# Antibody contacts on a carboxymuconolactone decarboxylase family protein

A surface rich in amides and charged side chains is awkward to bind: water already satisfies these groups, and an antibody must compensate for the water it displaces. That is the problem at this largely helical site on a carboxymuconolactone decarboxylase family protein from Vibrionaceae. All structures and outcomes here are computed predictions, with no binding measured.

Target sequence: MSERYLKGAEKLNELEPNGANNLIDAFNEVCPDLAKYTIEYPFGDILQRDGLDYRTRELVTIAALTALGNCQPQLNGHINGALNIGCTQKEITEVILQMSVYAGFPAAINGMTVAKEVFESRNEISV

Starting antibody Fv: VH: QVQLVQSGAEVKKPGASVKVSCKASGYTFTYYPIHWVRQAPGQGLEWMGYINPYFNHAKYNEKFRGKATMTSDTSASTAYMELSSLRSDDTAVYYCARELGRRGFFGYWGQGTTVTVSS VL: DIVMTQSPSTLSASVGDRVTITCKASQDIKKYLAWYQQKPGKAPKLLISDATKLLSGVPSRFSGSGSGTEFTLTISSLQPDDFATYFCQQFYNYPYTFGQGTKLEIK

Here is the predicted structure of the unmutated complex.
């Protein structure tokens, strides 16, 4: 496996334990290259770049998916992932609220609805 | 409130099949896989695999490959597990479970379905 | 497969006692370990995630420690409601595996 793949898998697994394997398993019989490219390029190349830390990159991703719309499953995954790596509920709600300005209230309401479901379904105490 | 409600107890003869259901509510069904965990009488817990309703993809613990078939019906928010060619050592309680926050551990469990295989 | 071995298999204790349950992994699983409580006839209940993180609503007398291959669950002052069977689970790699369980009984 390439160095890009290995770095990408490690980065994705920080968001979601076994995330790389889950993605491969989902597409292995249909298009294994989709999973491979998703690991190598966003996680192995882009998210390895200097300049923004992982927390910041996840908040930017949440903004983009909120504004784009029709990405609710991916938005659910990235909100869960952002919380897993240390973003706060407050940071996430502020990012989504800001998209009311740039993508309109329907996009912000839809994104906030996904965030609300994620927050309600998590039950952790930090140590 | 996330809830997983399973079908009732089953008594089967060796060689038969059984299909256990797990109806999910309180969340968007396609966002999370449903896992299946078995517990034989007086024994510990065994992870059997999952069905991911978004991708329509099942992953199996190799021990149960060929024994279990995991499916889902998104319109009914229901996951299913079918056990084929039942033997007496398939007697167990079968749980469905959902992960907490996509973390690999299970925050939500069904009440369990007892499957008894006897002559 | 990663083998999870719990000790002891059975533990007798009195209300107010401090008890410790140990879970060993057959390989390094970092912090990817959860603890569950199960009472007879009921589904397991999640107590601790990531080896040490206490779930909301779980009493503070429960704590988890360890990483790598050795993990412990500690109950600082045993209460009547704590008599149950306890399981560890690794979520480091598939297949997910559980320890065989530790039954905590009233002395």
């Amino acid at each position: 496996m390439s160095e890009r793949y290995l770095k990408g898998a490690e980065k994705l697994n920080e968001l979601e334990p076994n995330g790389a394997n889950n993605l491969i398993d989902a597409f292995n019989e249909v298009c294994p290259d989709l999973a491979k490219y998703t690991i190598e390029y966003p996680f192995g190349d882009i998210l390895q770049r200097d300049g923004l830390d992982y927390r910041t990159r996840e908040l930017v991703t949440i903004a983009a998916l909120t504004a784009l719309g029709n990405c609710q499953p991916q938005l659910n995954g990235h909100i869960n992932g952002a919380l897993n790596i240390g973003c706060t509920q407050k940071e996430i709600t502020e990012v989504i609220l800001q998209m009311s300005v740039y993508a309109g209230f329907p996009a912000a309401i839809n994104g906030m609805t996904v965030a609300k479901e994620v927050f309600e379904s998590r039950n952790e105490i930090s140590v | 409130q996330v809830q997983l409600v399973q079908s009732g107890a089953e008594v089967k003869k060796p060689g038969a099949s059984v299909k256990v259901s797990c109806k999910a509510s309180g969340y968007t069904f396609t966002y999370y896989p449903i896992h299946w965990v078995r517990q034989a009488p007086g024994q510990g817990l065994e992870w059997m695999g999952y069905i991911n309703p978004y991708f329509n993809h099942a992953k199996y613990n190799e021990k149960f490959r060929g024994k279990a078939t995991m499916t889902s019906d998104t319109s009914a928010s229901t996951a299913y597990m079918e056990l084929s060619s039942l033997r007496s050592d398939d007697t167990a309680v079968y749980y469905c479970a959902r992960e907490l926050g996509r973390r690999g551990f299970f925050g939500y469990w069904g009440q369990g379905t007892t499957v008894t295989v006897s002559s | 497969d990663i083998v999870m071995t719990q000790s002891p298999s059975t533990l007798s204790a009195s209300v107010g006692d401090r008890v410790t349950i140990t879970c060993k992994a057959s390989q390094d699983i970092k912090k990817y370990l959860a603890w569950y409580q199960q009472k007879p006839g009921k589904a397991p209940k999640l107590l601790i995630s990531d080896a040490t993180k206490l779930l909301s609503g779980v009493p503070s007398r429960f704590s988890g420690s360890g990483s790598g291959t050795e993990f412990t669950l500690t109950i600082s002052s045993l209460q009547p409601d704590d008599f149950a069977t306890y399981f560890c689970q690794q979520f480091y790699n598939y297949p997910y595996t559980f320890g065989q369980g530790t039954k905590l009984e009233i002395k």

Residues are numbered sequentially along each chain, without an antibody numbering scheme. Each design is made from, and compared with, the best one so far, called the baseline.

## The loops facing target N76 and N80

The first design combines heavy-chain Y32E with light-chain L55V, and predicted affinity is about unchanged. Heavy-chain Y32, in CDR-H1, hydrogen-bonds to target N76 and N80, whereas the glutamate finds no lasting partner. Light-chain L55, in CDR-L2, only grazes target N123 and I125, and the valine has no stable contact. The contacts do not explain why losing the tyrosine's hydrogen bonds costs so little. Neither change is kept.

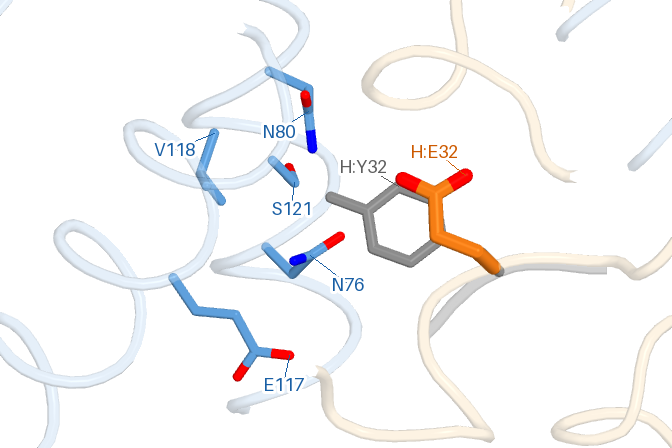
Heavy-chain Y32E beside target N76, N80, E117, V118 and S121, with the old side chain gray, the new one orange and target residues blue. Dashes in these pictures mark polar contacts in a single prediction; the text follows the consensus of the predictions, so the two can differ.

Heavy-chain G101Y and R102Y, both in CDR-H3, together finish about level with the baseline in the prediction. Position 101 trades a backbone hydrogen bond to target R122 for one to target N84, while its new side chain rests against target R122 and hydrogen-bonds to target S126. At 102, tyrosine still lies against target E16, G77 and N80, but lacks arginine's salt bridge to target E16 and hydrogen bond to target N76. Gains and losses may roughly cancel, and the starting design remains the baseline.

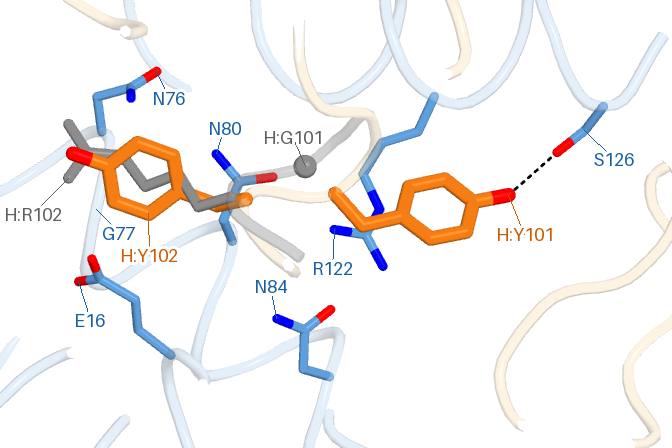
Heavy-chain G101Y and R102Y with target E16, N76, G77, N80, N84, R122 and S126.

## The light chain at target P17

Light-chain F91T decreases predicted affinity. This CDR-L3 residue keeps its backbone hydrogen bond to target N18 but loses its contact with target P17, which light-chain Y32 now meets. Heavy-chain R102 also loses its salt bridge to target E16. Aromatic faces pair well with proline rings, so threonine is probably too small a substitute. The phenylalanine stays.

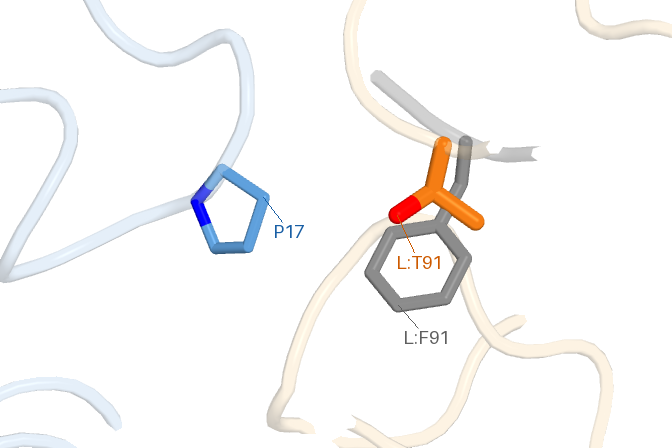
Light-chain F91T next to target P17.

## Target P73 and the acidic helix

With heavy-chain Y54H and K59N, both in CDR-H2, the design comes out behind in the prediction. Histidine preserves the tyrosine's contact with target P73 but not its hydrogen bond to target Q74. Asparagine replaces the lysine's packing and salt bridge at target D25 with a hydrogen bond from a neutral group. Either loss could be responsible, and both changes are dropped.

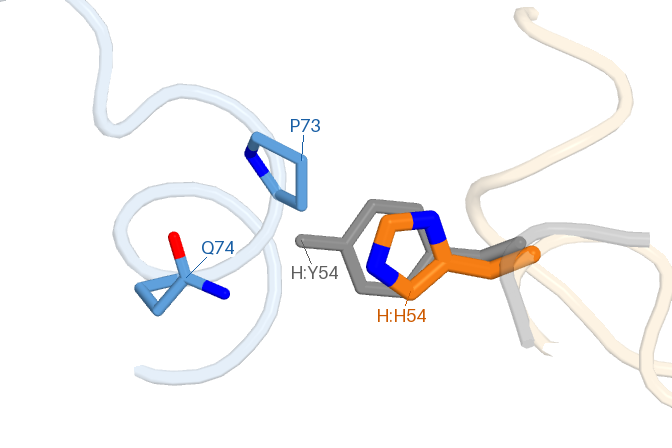
Heavy-chain Y54H with target P73 and Q74.

Pairing heavy-chain Y31F with H57R is predicted to boost binding. In CDR-H1, phenylalanine covers target Q72, P73, N76 and E117 just as tyrosine does, suggesting that the hydroxyl is dispensable. In CDR-H2, histidine sits against target D25 and A26 and hydrogen-bonds to the backbone of the former, while the longer arginine reaches target E29 and forms a salt bridge. That charge pair is a plausible source of the gain, although neither change is tested alone. Both enter the baseline.

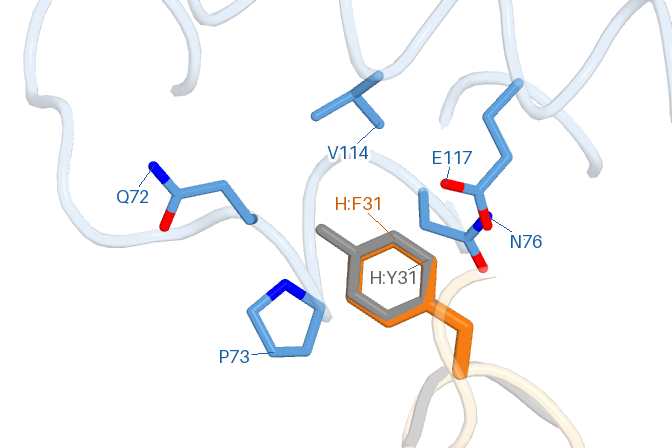
Heavy-chain Y31F among target Q72, P73, N76, V114 and E117.

## The asparagine-lined helix

The design carrying heavy-chain Y32Q and R102Q underperforms in silico. Glutamine at 32 loses the hydrogen bonds to target N76 and N80. In this baseline, heavy-chain R102 lies against target P17 and N84, with a backbone hydrogen bond to the latter; its replacement instead bonds to target N76 and touches target N80. Each position has tolerated a different substitution in an earlier pair, so the cause is hard to assign. The baseline is retained.

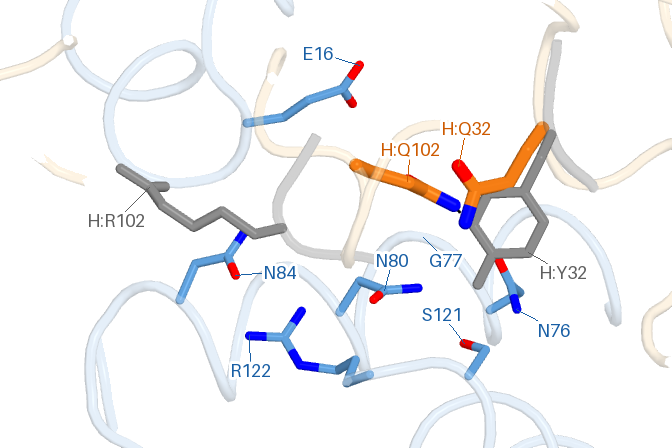
Heavy-chain Y32Q and R102Q with target E16, N76, G77, N80, N84, S121 and R122.

## CDR-H2 at target D25

Predicted affinity increases with heavy-chain K59R alone. Lysine and arginine both lie against target D25 and form a salt bridge with it, so the contacts show no obvious reason for the gain. Arginine's flat guanidinium group may meet the carboxylate with better geometry. The change joins heavy-chain Y31F and H57R in the baseline.

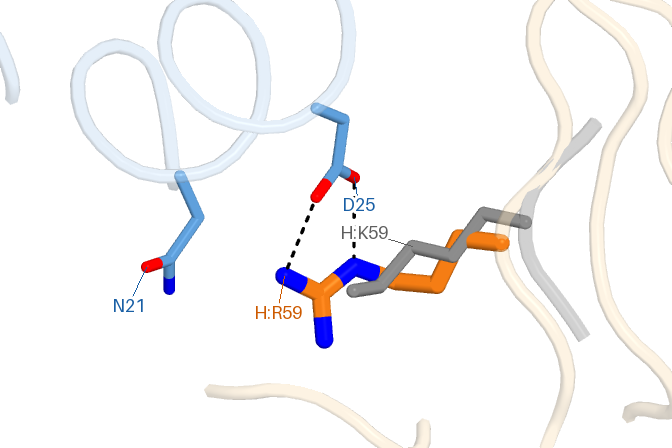
Heavy-chain K59R near target N21 and D25.

## The helix from target E117 to R122

Heavy-chain Y27L makes little difference to predicted binding. The CDR-H1 tyrosine only brushes target E117, whereas leucine settles against target E117 and S121. Its neighbours adjust: heavy-chain F31 loses contact with target E117, and heavy-chain Y32 gains packing on this helix but gives up its hydrogen bond to target N80. Contacts seem to be redistributed with no net benefit, and the change is not adopted.

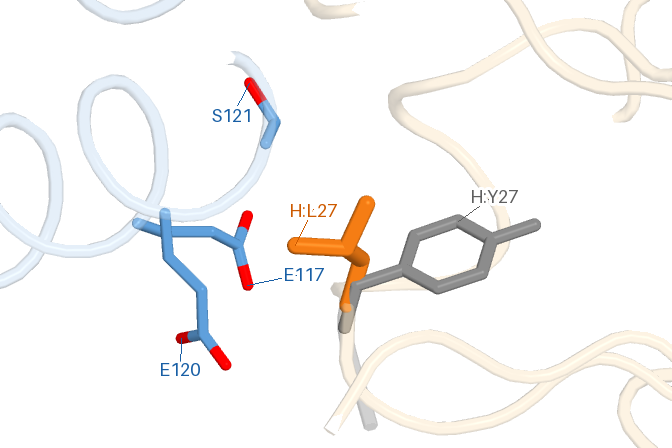
Heavy-chain Y27L alongside target E117, E120 and S121.

Heavy-chain F31Q is predicted to diminish binding sharply. The ring spans target Q72, P73, N76 and E117, but glutamine retains only the contact with target N76. Farther away, the backbone hydrogen bonds from heavy-chain R102 to target N84 and from light-chain F91 to target N18 disappear. A flexible amide apparently cannot replace a broad, rigid face lying across neighbouring helices. The baseline keeps phenylalanine.

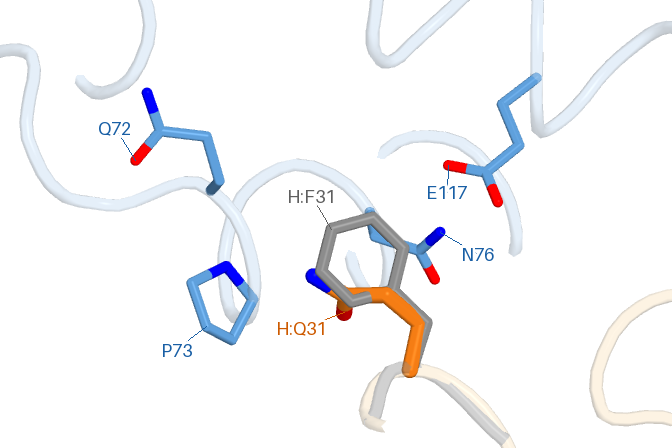
Heavy-chain F31Q with target Q72, P73, N76 and E117.

Together, heavy-chain R98Y and L100K leave the design far behind in the prediction. The arginine at the base of CDR-H3 hydrogen-bonds to target S121, which tyrosine scarcely reaches. Lysine keeps leucine's contact with target R122 and adds hydrogen bonds to the backbone of target S121 and R122, but also brings a positive charge near that arginine. Elsewhere, heavy-chain R102 gains a salt bridge to target E16, and heavy-chain R57 loses a hydrogen bond to target N28. Lost bonds or charge repulsion may outweigh the additions, though the two changes cannot be separated. Neither is carried forward.

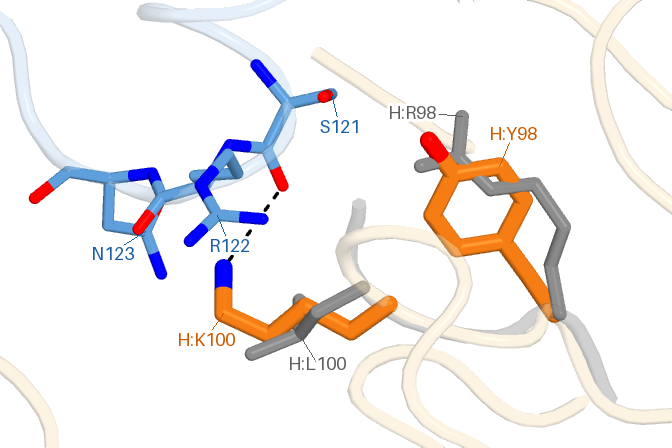
Heavy-chain R98Y and L100K beside target S121, R122 and N123.

## The surface around target P73

Predicted affinity decreases when heavy-chain Y32F accompanies Y54A. Without its hydroxyl, residue 32 no longer hydrogen-bonds to target N76 and N80 and instead leans on target S121. Alanine at 54 loses the contact with target P73, and heavy-chain F31 loses touch with target Q72. Either change could contribute, and both tyrosines are retained.

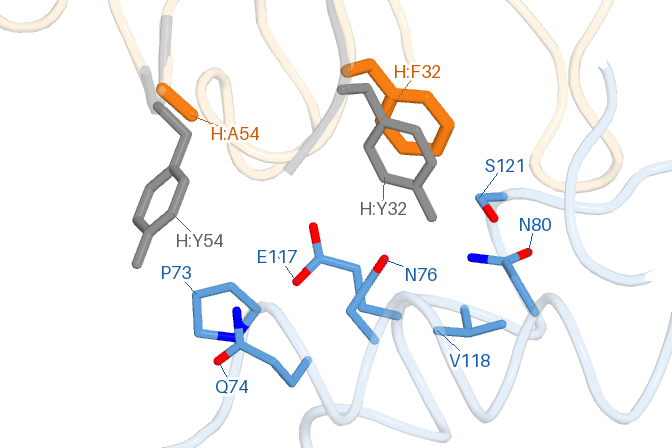
Heavy-chain Y32F and Y54A with target P73, Q74, N76, N80, E117, V118 and S121.

Heavy-chain Y54N on its own also underperforms in silico. Tyrosine rests on target P73, asparagine makes no persistent contact, and the other contacts are unchanged. This points to the value of a ring against the proline and suggests that the alanine contributes to the preceding result. The baseline stands.

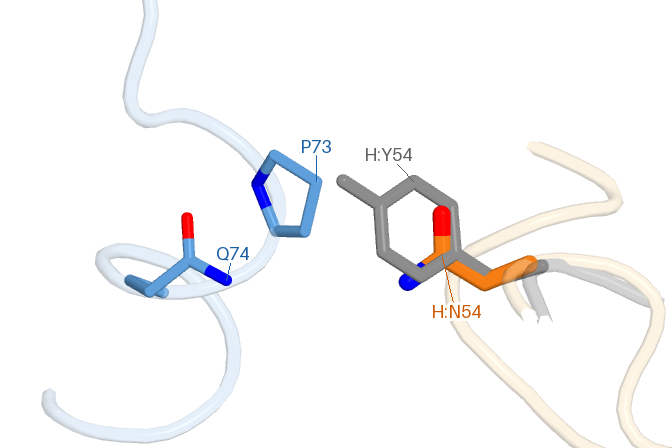
Heavy-chain Y54N near target P73 and Q74.

## The carboxylates of target D25 and E117

Combining heavy-chain R59H with light-chain Y32N greatly decreases predicted affinity. Histidine still touches and hydrogen-bonds to target D25, but it is mostly uncharged at neutral pH and the salt bridge is gone. Heavy-chain R57 also loses its bond to target N28. In CDR-L1, the asparagine gives up only the tyrosine's glancing contact with target N13. The lost charge pair seems the likelier cause, though this design does not isolate it. Both changes are discarded.

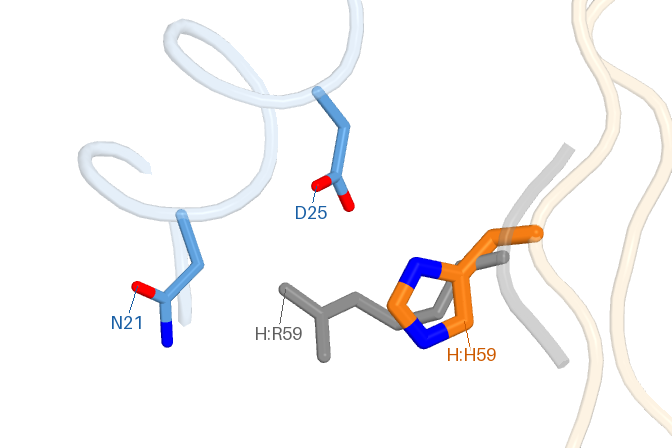
Heavy-chain R59H with target N21 and D25.

Heavy-chain F31R comes out far behind the baseline in the prediction. Arginine forms a salt bridge with target E117 and stays against target N76, but abandons the ring's packing with target Q72, P73 and E117. Neighbouring heavy-chain Y32 also loses its hydrogen bond to target N76. As with glutamine, the missing aromatic face is the probable cause, and a new charge pair does not appear to make up for it. The change is not kept.

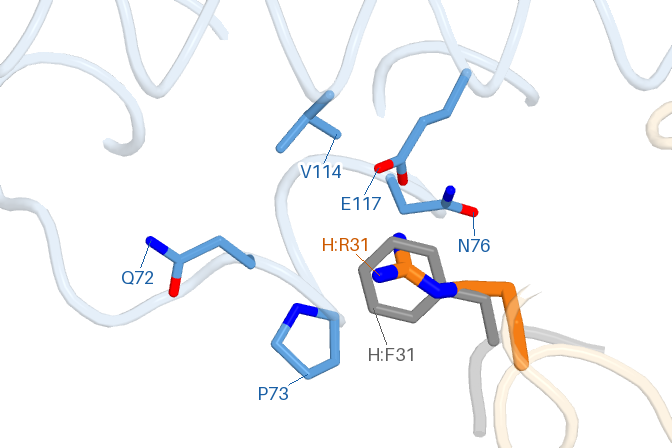
Heavy-chain F31R among target Q72, P73, N76, V114 and E117.

## The whole interface

The best design carries heavy-chain Y31F, H57R and K59R. It far outperforms the starting antibody in silico, and its interface is predicted with confidence.

Final sequence: VH: QVQLVQSGAEVKKPGASVKVSCKASGYTFTFYPIHWVRQAPGQGLEWMGYINPYFNRARYNEKFRGKATMTSDTSASTAYMELSSLRSDDTAVYYCARELGRRGFFGYWGQGTTVTVSS VL: DIVMTQSPSTLSASVGDRVTITCKASQDIKKYLAWYQQKPGKAPKLLISDATKLLSGVPSRFSGSGSGTEFTLTISSLQPDDFATYFCQQFYNYPYTFGQGTKLEIK

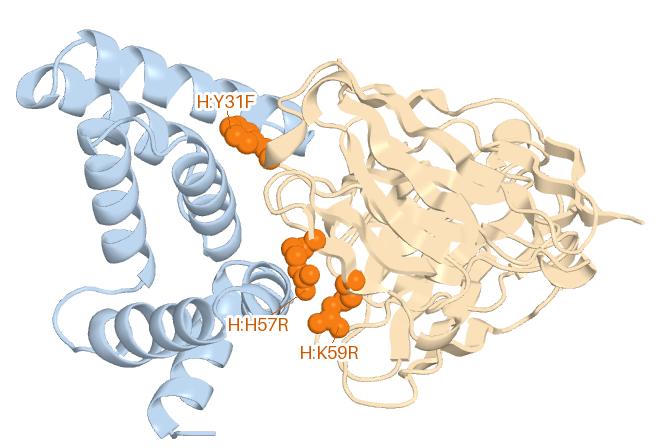
The final complex, with the target pale blue, the antibody pale orange and the side chains of heavy-chain Y31F, H57R and K59R as orange spheres.

For all the polarity of this site, the predictions favor aromatic rings against its prolines: heavy-chain F31 across target Q72, P73, N76 and E117, heavy-chain Y54 on target P73, and light-chain F91 on target P17. Single changes support each of these, with the largest predicted losses at heavy-chain 31.

Along the acidic helix, they favor long, positive side chains. Arginine is preferred to lysine at heavy-chain 59, opposite target D25. Arginine at heavy-chain 57 reaches target E29, although its benefit is seen only together with heavy-chain Y31F. Heavy-chain Y32, R98, L100 and R102 are reasonable to keep, but the evidence comes only from paired changes and is mixed at 32 and 102.

The predictions argue against exchanging the proline-facing rings for small, polar or charged side chains and, less directly, against removing the positive charge at heavy-chain 59. An added hydrogen bond or salt bridge does not by itself signal better predicted binding here, especially when it comes at the cost of aromatic packing.